# Substitutions in a minibinder against a DUF3291 domain-containing protein

The target was a DUF3291 domain-containing protein from Bacteroidota.

Target sequence: MKYQLAQINIAKLLKPINHPQIADFVNQLDEINALAEKSEGFVWRLKDDNSNDATGLSPFLNPNIIVNMSVWENAEVLKNYVYNSDHSKVFLRRKEWFEKPTKSHMALWWIEEGKFPTVQQAKEKLEYLQKNGNSEVAFTFRDIKNPPKN

Starting binder sequence: SDEEFNALAKKLVEALKANDPARIHDLLAQIVDVSGSKNGGAVVRRLLRYIASKGESQEVARSLADNEAPYFLGQ

This is the structural model for those sequences.
Amino acid sequence: MKYQLAQINIAKLLKPINHPQIADFVNQLDEINALAEKSEGFVWRLKDDNSNDATGLSPFLNPNIIVNMSVWENAEVLKNYVYNSDHSKVFLRRKEWFEKPTKSHMALWWIEEGKFPTVQQAKEKLEYLQKNGNSEVAFTFRDIKNPPKN
Amino acid sequence: SDEEFNALAKKLVEALKANDPARIHDLLAQIVDVSGSKNGGAVVRRLLRYIASKGESQEVARSLADNEAPYFLGQ
Repeated sequence: MKYQLAQINIAKLLKPINHPQIADFVNQLDEINALAEKSEGFVWRLKDDNSNDATGLSPFLNPNIIVNMSVWENAEVLKNYVYNSDHSKVFLRRKEWFEKPTKSHMALWWIEEGKFPTVQQAKEKLEYLQKNGNSEVAFTFRDIKNPPKN
Repeated sequence: SDEEFNALAKKLVEALKANDPARIHDLLAQIVDVSGSKNGGAVVRRLLRYIASKGESQEVARSLADNEAPYFLGQ
């Protein structure tokens, strides 16, 4: 297989990440990330932000927007993780932590095996999807596109 | 109750088809409340069974993942 599936998702917190109202969400993170890493077809996830001086490396200028990025072997394994994982404690309590989305808040795209996305690249993919809808450039589970030829 | 769950699930299918993220978010919260479950995965799997039982397309079923993915954690 020459391509793997990259994904970004965002959500906007109702309060800053350090606010007591958000603490229970933050406390879920280690367990949820470990479950993803053990899942069939997991390849990579964003962790240990490589920039401690991230002012120039945060393409979303709002600190209440949290970002999740990962790479998976294909769309089916990612969908299976989403639907079959018990990590969905965040699903149960999302109203306590997150604002309602008003537009597309996740994007999928094909990336060459062995390559990993940057936050800036993923932001561009999400913005492209929001502007243009599902396409060969960026899509969602609703309308999964085939990998590029070459 | 099962009746309340199914009534909300029907509305959710309509919202998924319409691709209305704010309405999907609200309906999922109501479904969680009605289910009484402490297992979010079980609620999602019950919704997927409902969608399949009504003969809905795989695109509708996959749209549920579009609205769950933002709550994946990777920091």

All structures and changes in binding were predicted computationally, and none was measured in the laboratory.

## 1. Position 16

Introduced into the starting binder, which served as the first template, the L to E substitution at position 16 impaired predicted binding. The backbone hydrogen bond to target R142 survived, but binder F72 lost its packing against target H87. Leucine may have mattered mainly for the binder's own fold.

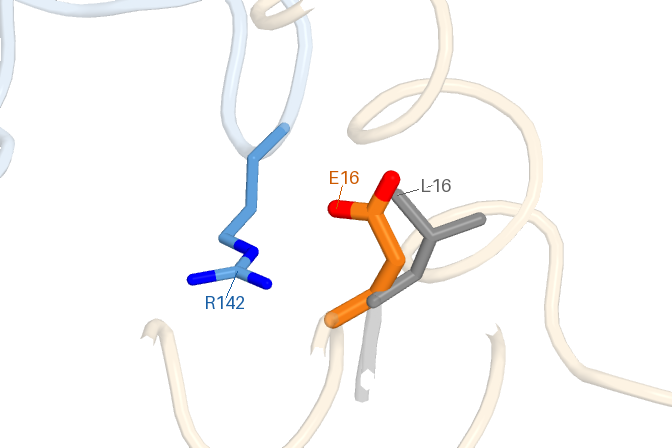
L to E at position 16 beside target R142, with the old side chain gray, the new one orange and target residues blue. Dashes in these pictures mark polar contacts in a single prediction; the text goes by what most predictions agree on, which may be fewer bonds.

## 2. Positions 65 and 71

As a result of A to L at position 65 and Y to M at position 71, much predicted affinity was lost. In helix 4, A65 had contacted target Y83 and F141, and Y71 had rested against target V90, R94 and F98. The mutant could not be placed reliably. Removing the aromatic ring was a plausible cause, but neither substitution was tested alone.

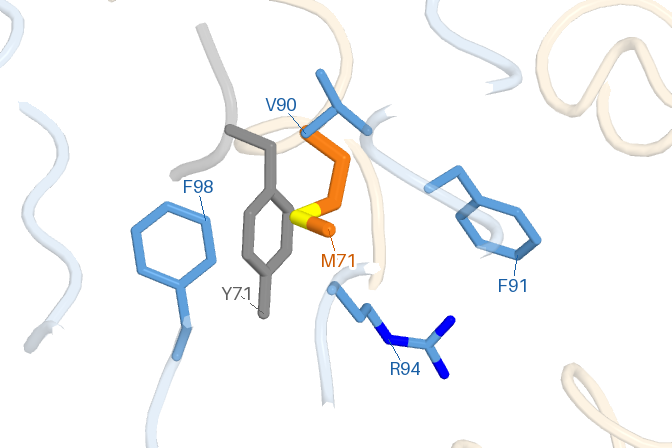
Y to M at position 71, with target V90, F91, R94 and F98.

## 3. Position 69

With A to K at position 69, predicted affinity decreased sharply relative to the template. The alanine had only grazed target N9 and M106, and the mutant had no dependable binding mode. A long, charged side chain probably fitted poorly beside this partly nonpolar surface.

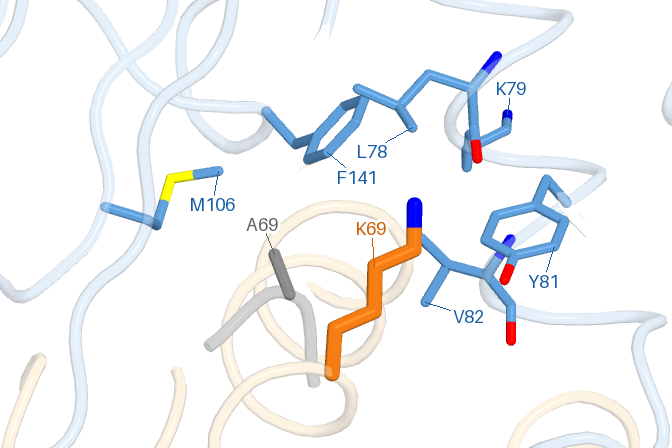
A to K at position 69, overlaid on the template's pose, with target L78, Y81, V82 and M106.

## 4. Position 74

The predicted effect of G to D at position 74 was strongly detrimental. This loop glycine had lightly touched target N33 and N68, and the mutant's placement was uncertain. Aspartate may have added bulk and charge where there was little room.

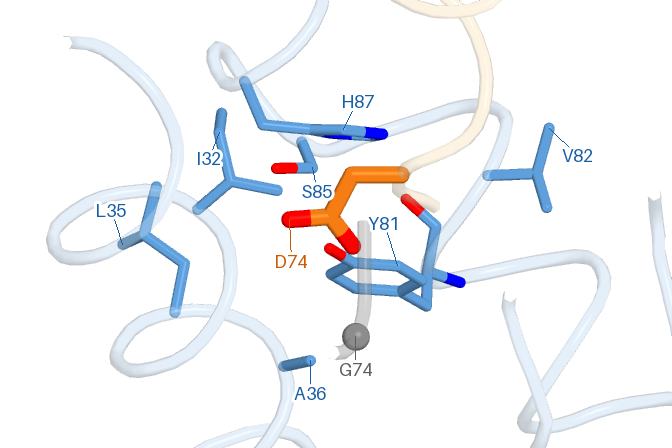
G to D at position 74, overlaid on the template's pose, with target I32, L35, Y81 and H87.

## 5. Position 16

Swapped into the template, L to V at position 16 severely impaired predicted binding. The backbone hydrogen bond to target R142 remained, and binder N39 gained contact with target D86, so the contacts did not explain the loss. Like glutamate, valine may have supported helix 1 less well than leucine.

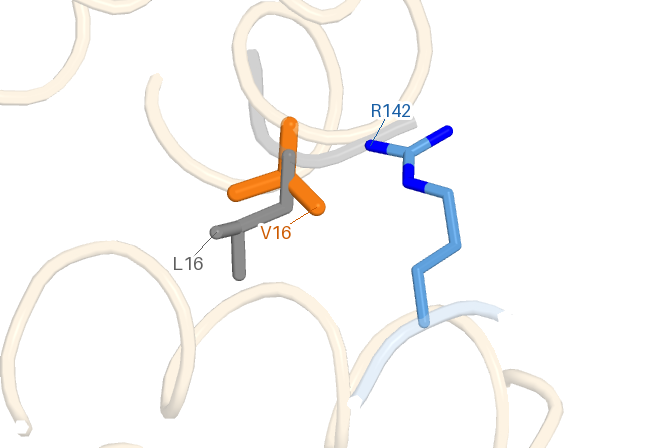
L to V at position 16, with target R142.

## 6. Positions 48 and 64

Following L to F at position 48 and L to K at position 64, predicted affinity fell steeply. Both leucines had packed against target Y83, and no reliable complex emerged without them. Either added bulk or added charge could have spoiled this hydrophobic contact.

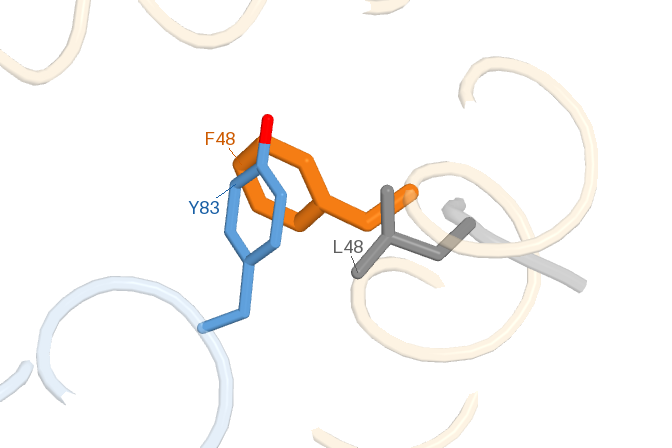
L to F at position 48, overlaid on the template's pose, with target Y83.

## 7. Position 63

The mutant with S to K at position 63 had far lower predicted affinity than the template. Serine had made marginal contact with target R142. Lysine may have repelled that arginine, although the modelled complex was too uncertain to show this.

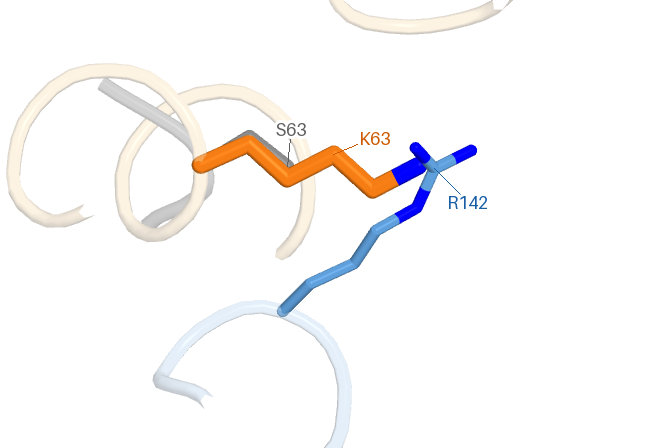
S to K at position 63, overlaid on the template's pose, with target R142.

## 8. Position 66

The effect of D to M at position 66 on predicted affinity was highly detrimental. Aspartate had hydrogen-bonded to target T140 and to the backbone of target F141 and R142. Methionine lacks a carboxylate to accept these bonds, which probably explained why the mutant found no convincing placement.

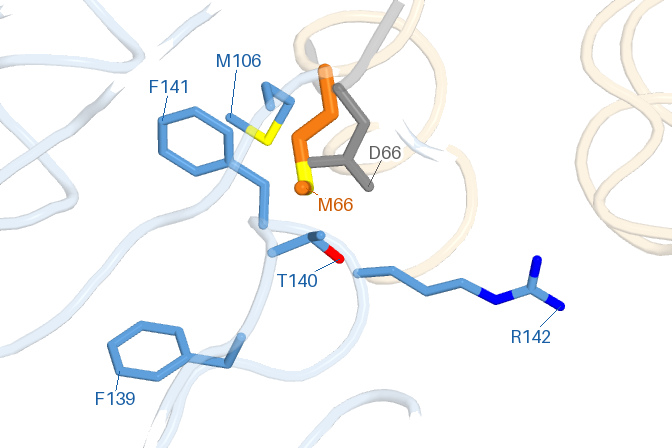
D to M at position 66, overlaid on the template's pose, with target T140, F141 and R142.

## 9. Position 29

Placed in the template, A to D at position 29 boosted predicted binding. Alanine in helix 2 had simply packed against target K95. Aspartate kept that contact and added salt bridges to target R94 and K100, apparently outweighing the packing lost by binder P21, H25 and L28. This mutant became the template.

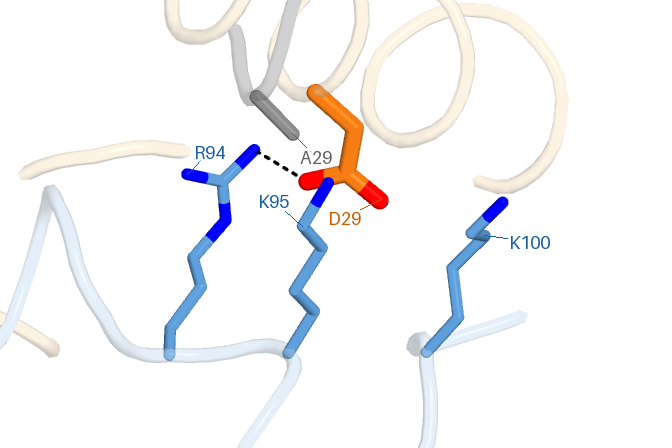
A to D at position 29, with target R94, K95 and K100.

## 10. Position 40

As a result of G to L at position 40, predicted affinity dropped greatly. Glycine in helix 3 had skimmed target S88, F91 and L92, whereas leucine packed against S88 and F91. Binder P21 lost contact with target T102 and K103, and binder D29 traded its salt bridge with target K100 for one with K95, suggesting that the bulk displaced helix 2.

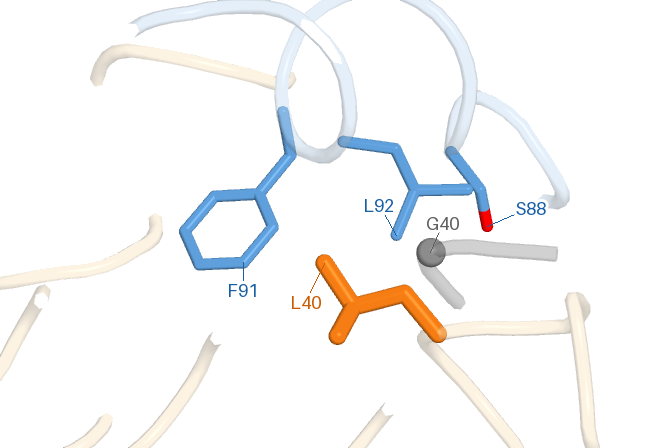
G to L at position 40, with target S88, F91 and L92.

## 11. Positions 63 and 74

With S to D at position 63 and G to A at position 74, predicted affinity decreased relative to the template. A salt bridge to target R142 replaced the hydrogen bond serine made in this template, while A74 remained in light contact. Binder D26 lost its salt bridge to target K100, and binder R62 its hydrogen bond to target F141. The two substitutions' effects could not be separated.

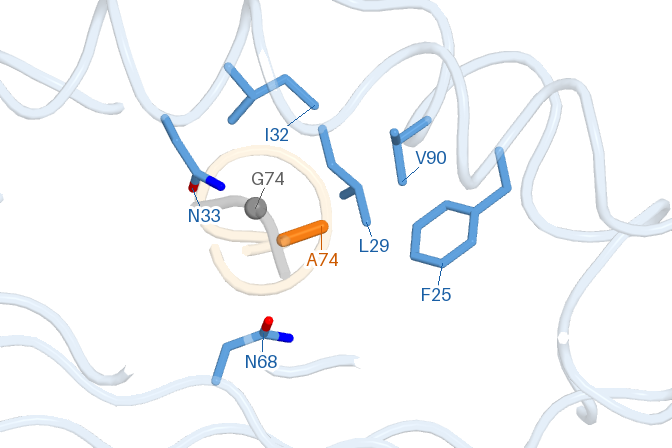
G to A at position 74, with target I32, N33 and N68.

## 12. Position 69

The predicted effect of A to W at position 69 was detrimental. Alanine packed against target V82 in this template, but tryptophan only brushed target N9, and binder Y71 lost its packing with target V90 and F91. Together with the lysine mutant, this suggested room for only a small residue.

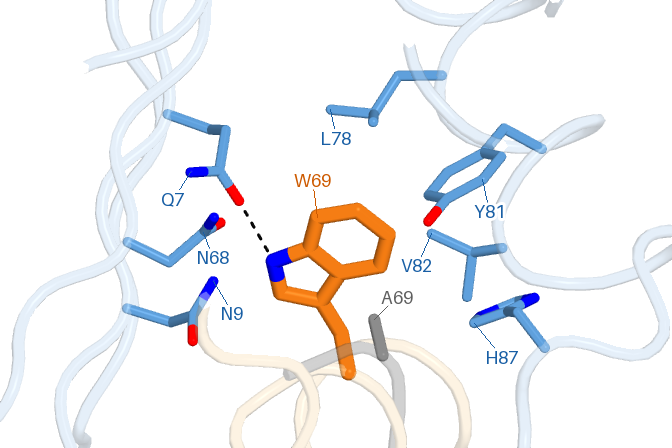
A to W at position 69, with target N9, Y81 and V82.

## 13. Position 38

Swapped into the template, K to R at position 38 left predicted binding essentially unaltered and was not kept. Either basic side chain in this loop scarcely reached target L92.

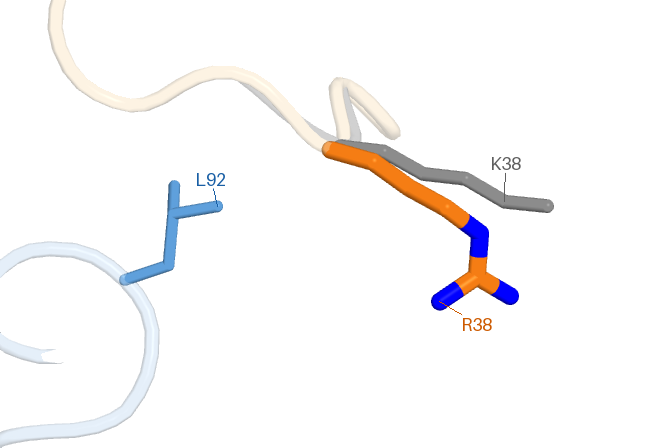
K to R at position 38, with target L92.

## 14. Position 62

Through R to D at position 62, predicted affinity was gained. Arginine's hydrogen bond to the backbone of target F141 disappeared, but aspartate still packed there and formed a salt bridge with target K79. Binder H25 also engaged target R94. A negative charge probably suited the nearby lysine better, and this mutant became the template.

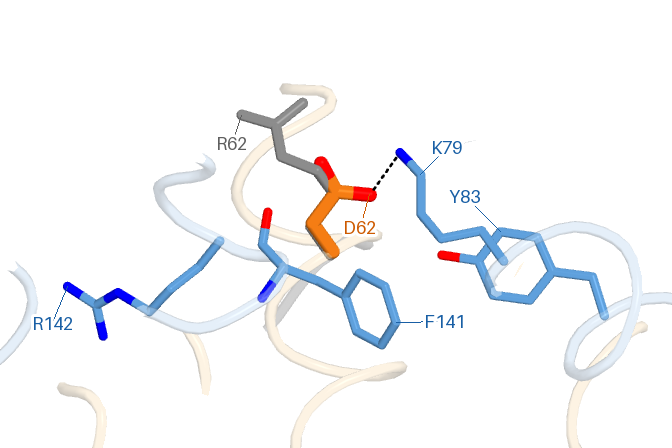
R to D at position 62, with target K79, Y83, F141 and R142.

## 15. Position 75

The mutant with Q to N at position 75 roughly matched the template in predicted affinity and was not retained. The terminal glutamine had hydrogen-bonded to target N9, N33, A54, V67 and N68, whereas asparagine made only glancing contacts. Those bonds apparently contributed little.

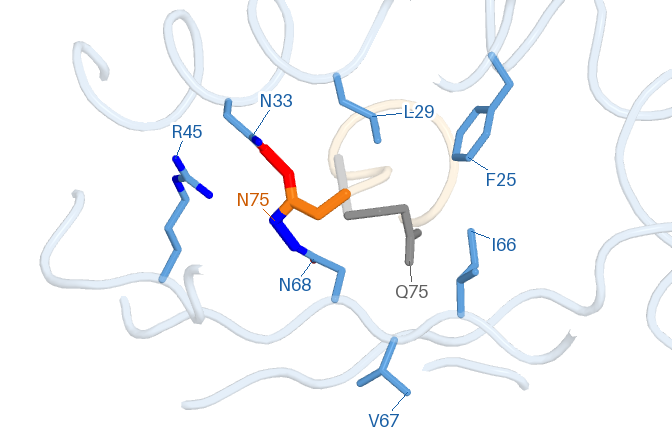
Q to N at position 75, with target F25, L29, N33, V67 and N68.

## 16. Position 75

For Q to H at position 75, no appreciable effect on affinity was predicted. Histidine preserved the hydrogen bond to target N9 and lay against target F25, I66, V67 and N68. The terminus again appeared tolerant, and the template kept glutamine.

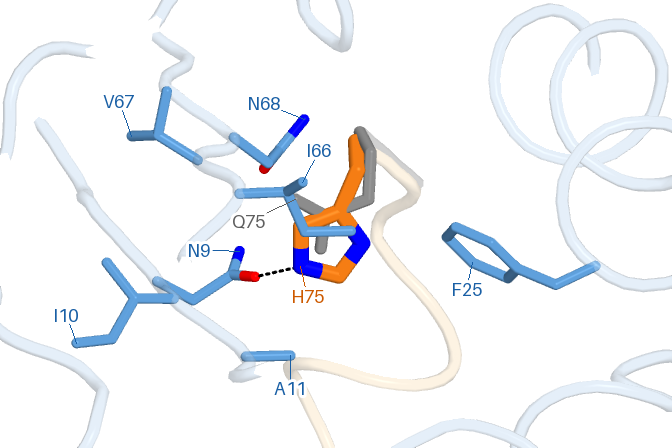
Q to H at position 75, with target N9, F25, I66, V67 and N68.

## 17. Positions 65 and 68

Introduced together, A to I at position 65 and E to V at position 68 boosted predicted binding. Alanine had packed against target Y83 and F141, while isoleucine reached target K79, V82 and F141. Valine, like glutamate, contacted target F91, and binder Y71 gained a hydrogen bond to target R94. Fuller packing or removal of a charge beside an aromatic ring could have helped, but neither was isolated. Both substitutions entered the template.

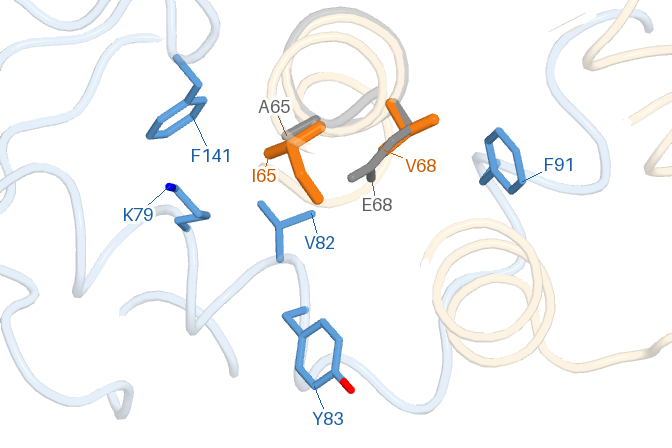
A to I at position 65 and E to V at position 68, with target K79, V82, Y83, F91 and F141.

## 18. Position 26

As a result of D to W at position 26, predicted affinity was neither clearly gained nor lost. A salt bridge to target K100 gave way to a faint contact, perhaps tolerated because binder D29 also paired with that lysine. The template was unchanged.

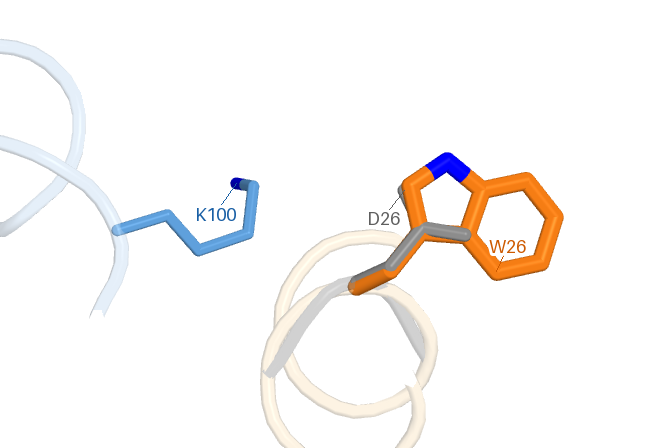
D to W at position 26, with target K100.

## 19. Position 38

With K to S at position 38, predicted affinity stayed close to the template's. Serine, like lysine, hardly touched target L92, so neither length nor charge seemed important here. Lysine was retained.

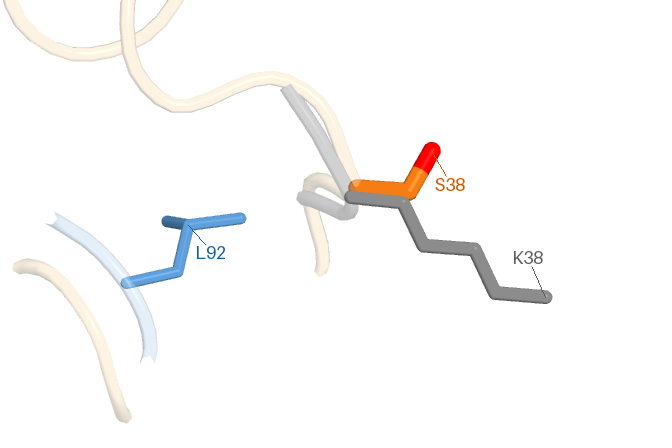
K to S at position 38, with target L92.

## The resulting design and the target's preferences

The best design was mutant 17, which carried D29, D62, I65 and V68. Its predicted binding was far better than that of the starting binder, and its interface was modelled with confidence.

Final binder sequence: SDEEFNALAKKLVEALKANDPARIHDLLDQIVDVSGSKNGGAVVRRLLRYIASKGESQEVADSLIDNVAPYFLGQ

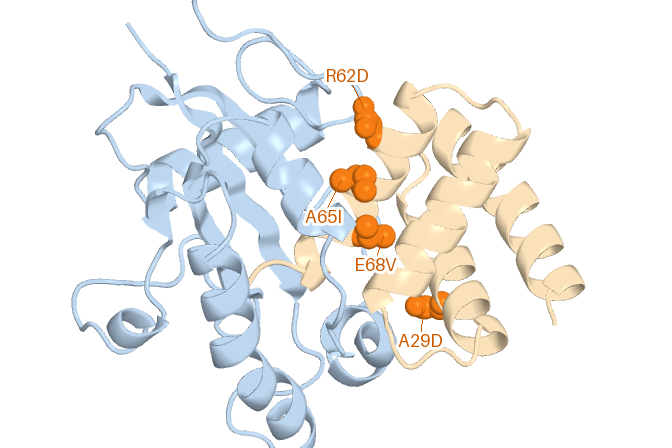
The final complex, with the target pale blue, the binder pale orange and side chains that differ from the start as orange spheres.

The predictions favored acidic binder residues facing the target's basic patches: D29 against target R94 and K100, D62 against target K79, and D66 hydrogen-bonded to the target loop from T140 to R142. Between these patches they favored nonpolar packing, with binder L48 on target Y83, I65 on target V82 and F141, V68 on target F91, and the ring of Y71 among target V90, F91 and F98. The evidence for these nonpolar positions came only from paired substitutions.

Binder positions 26, 38 and 75 tolerated the replacements tried. The predictions favored keeping leucine at position 16 and small residues at 40, 63, 69 and 74. They argued against bulk at 40 or 69, lysine at 63, aspartate at 74 and loss of the carboxylate at 66.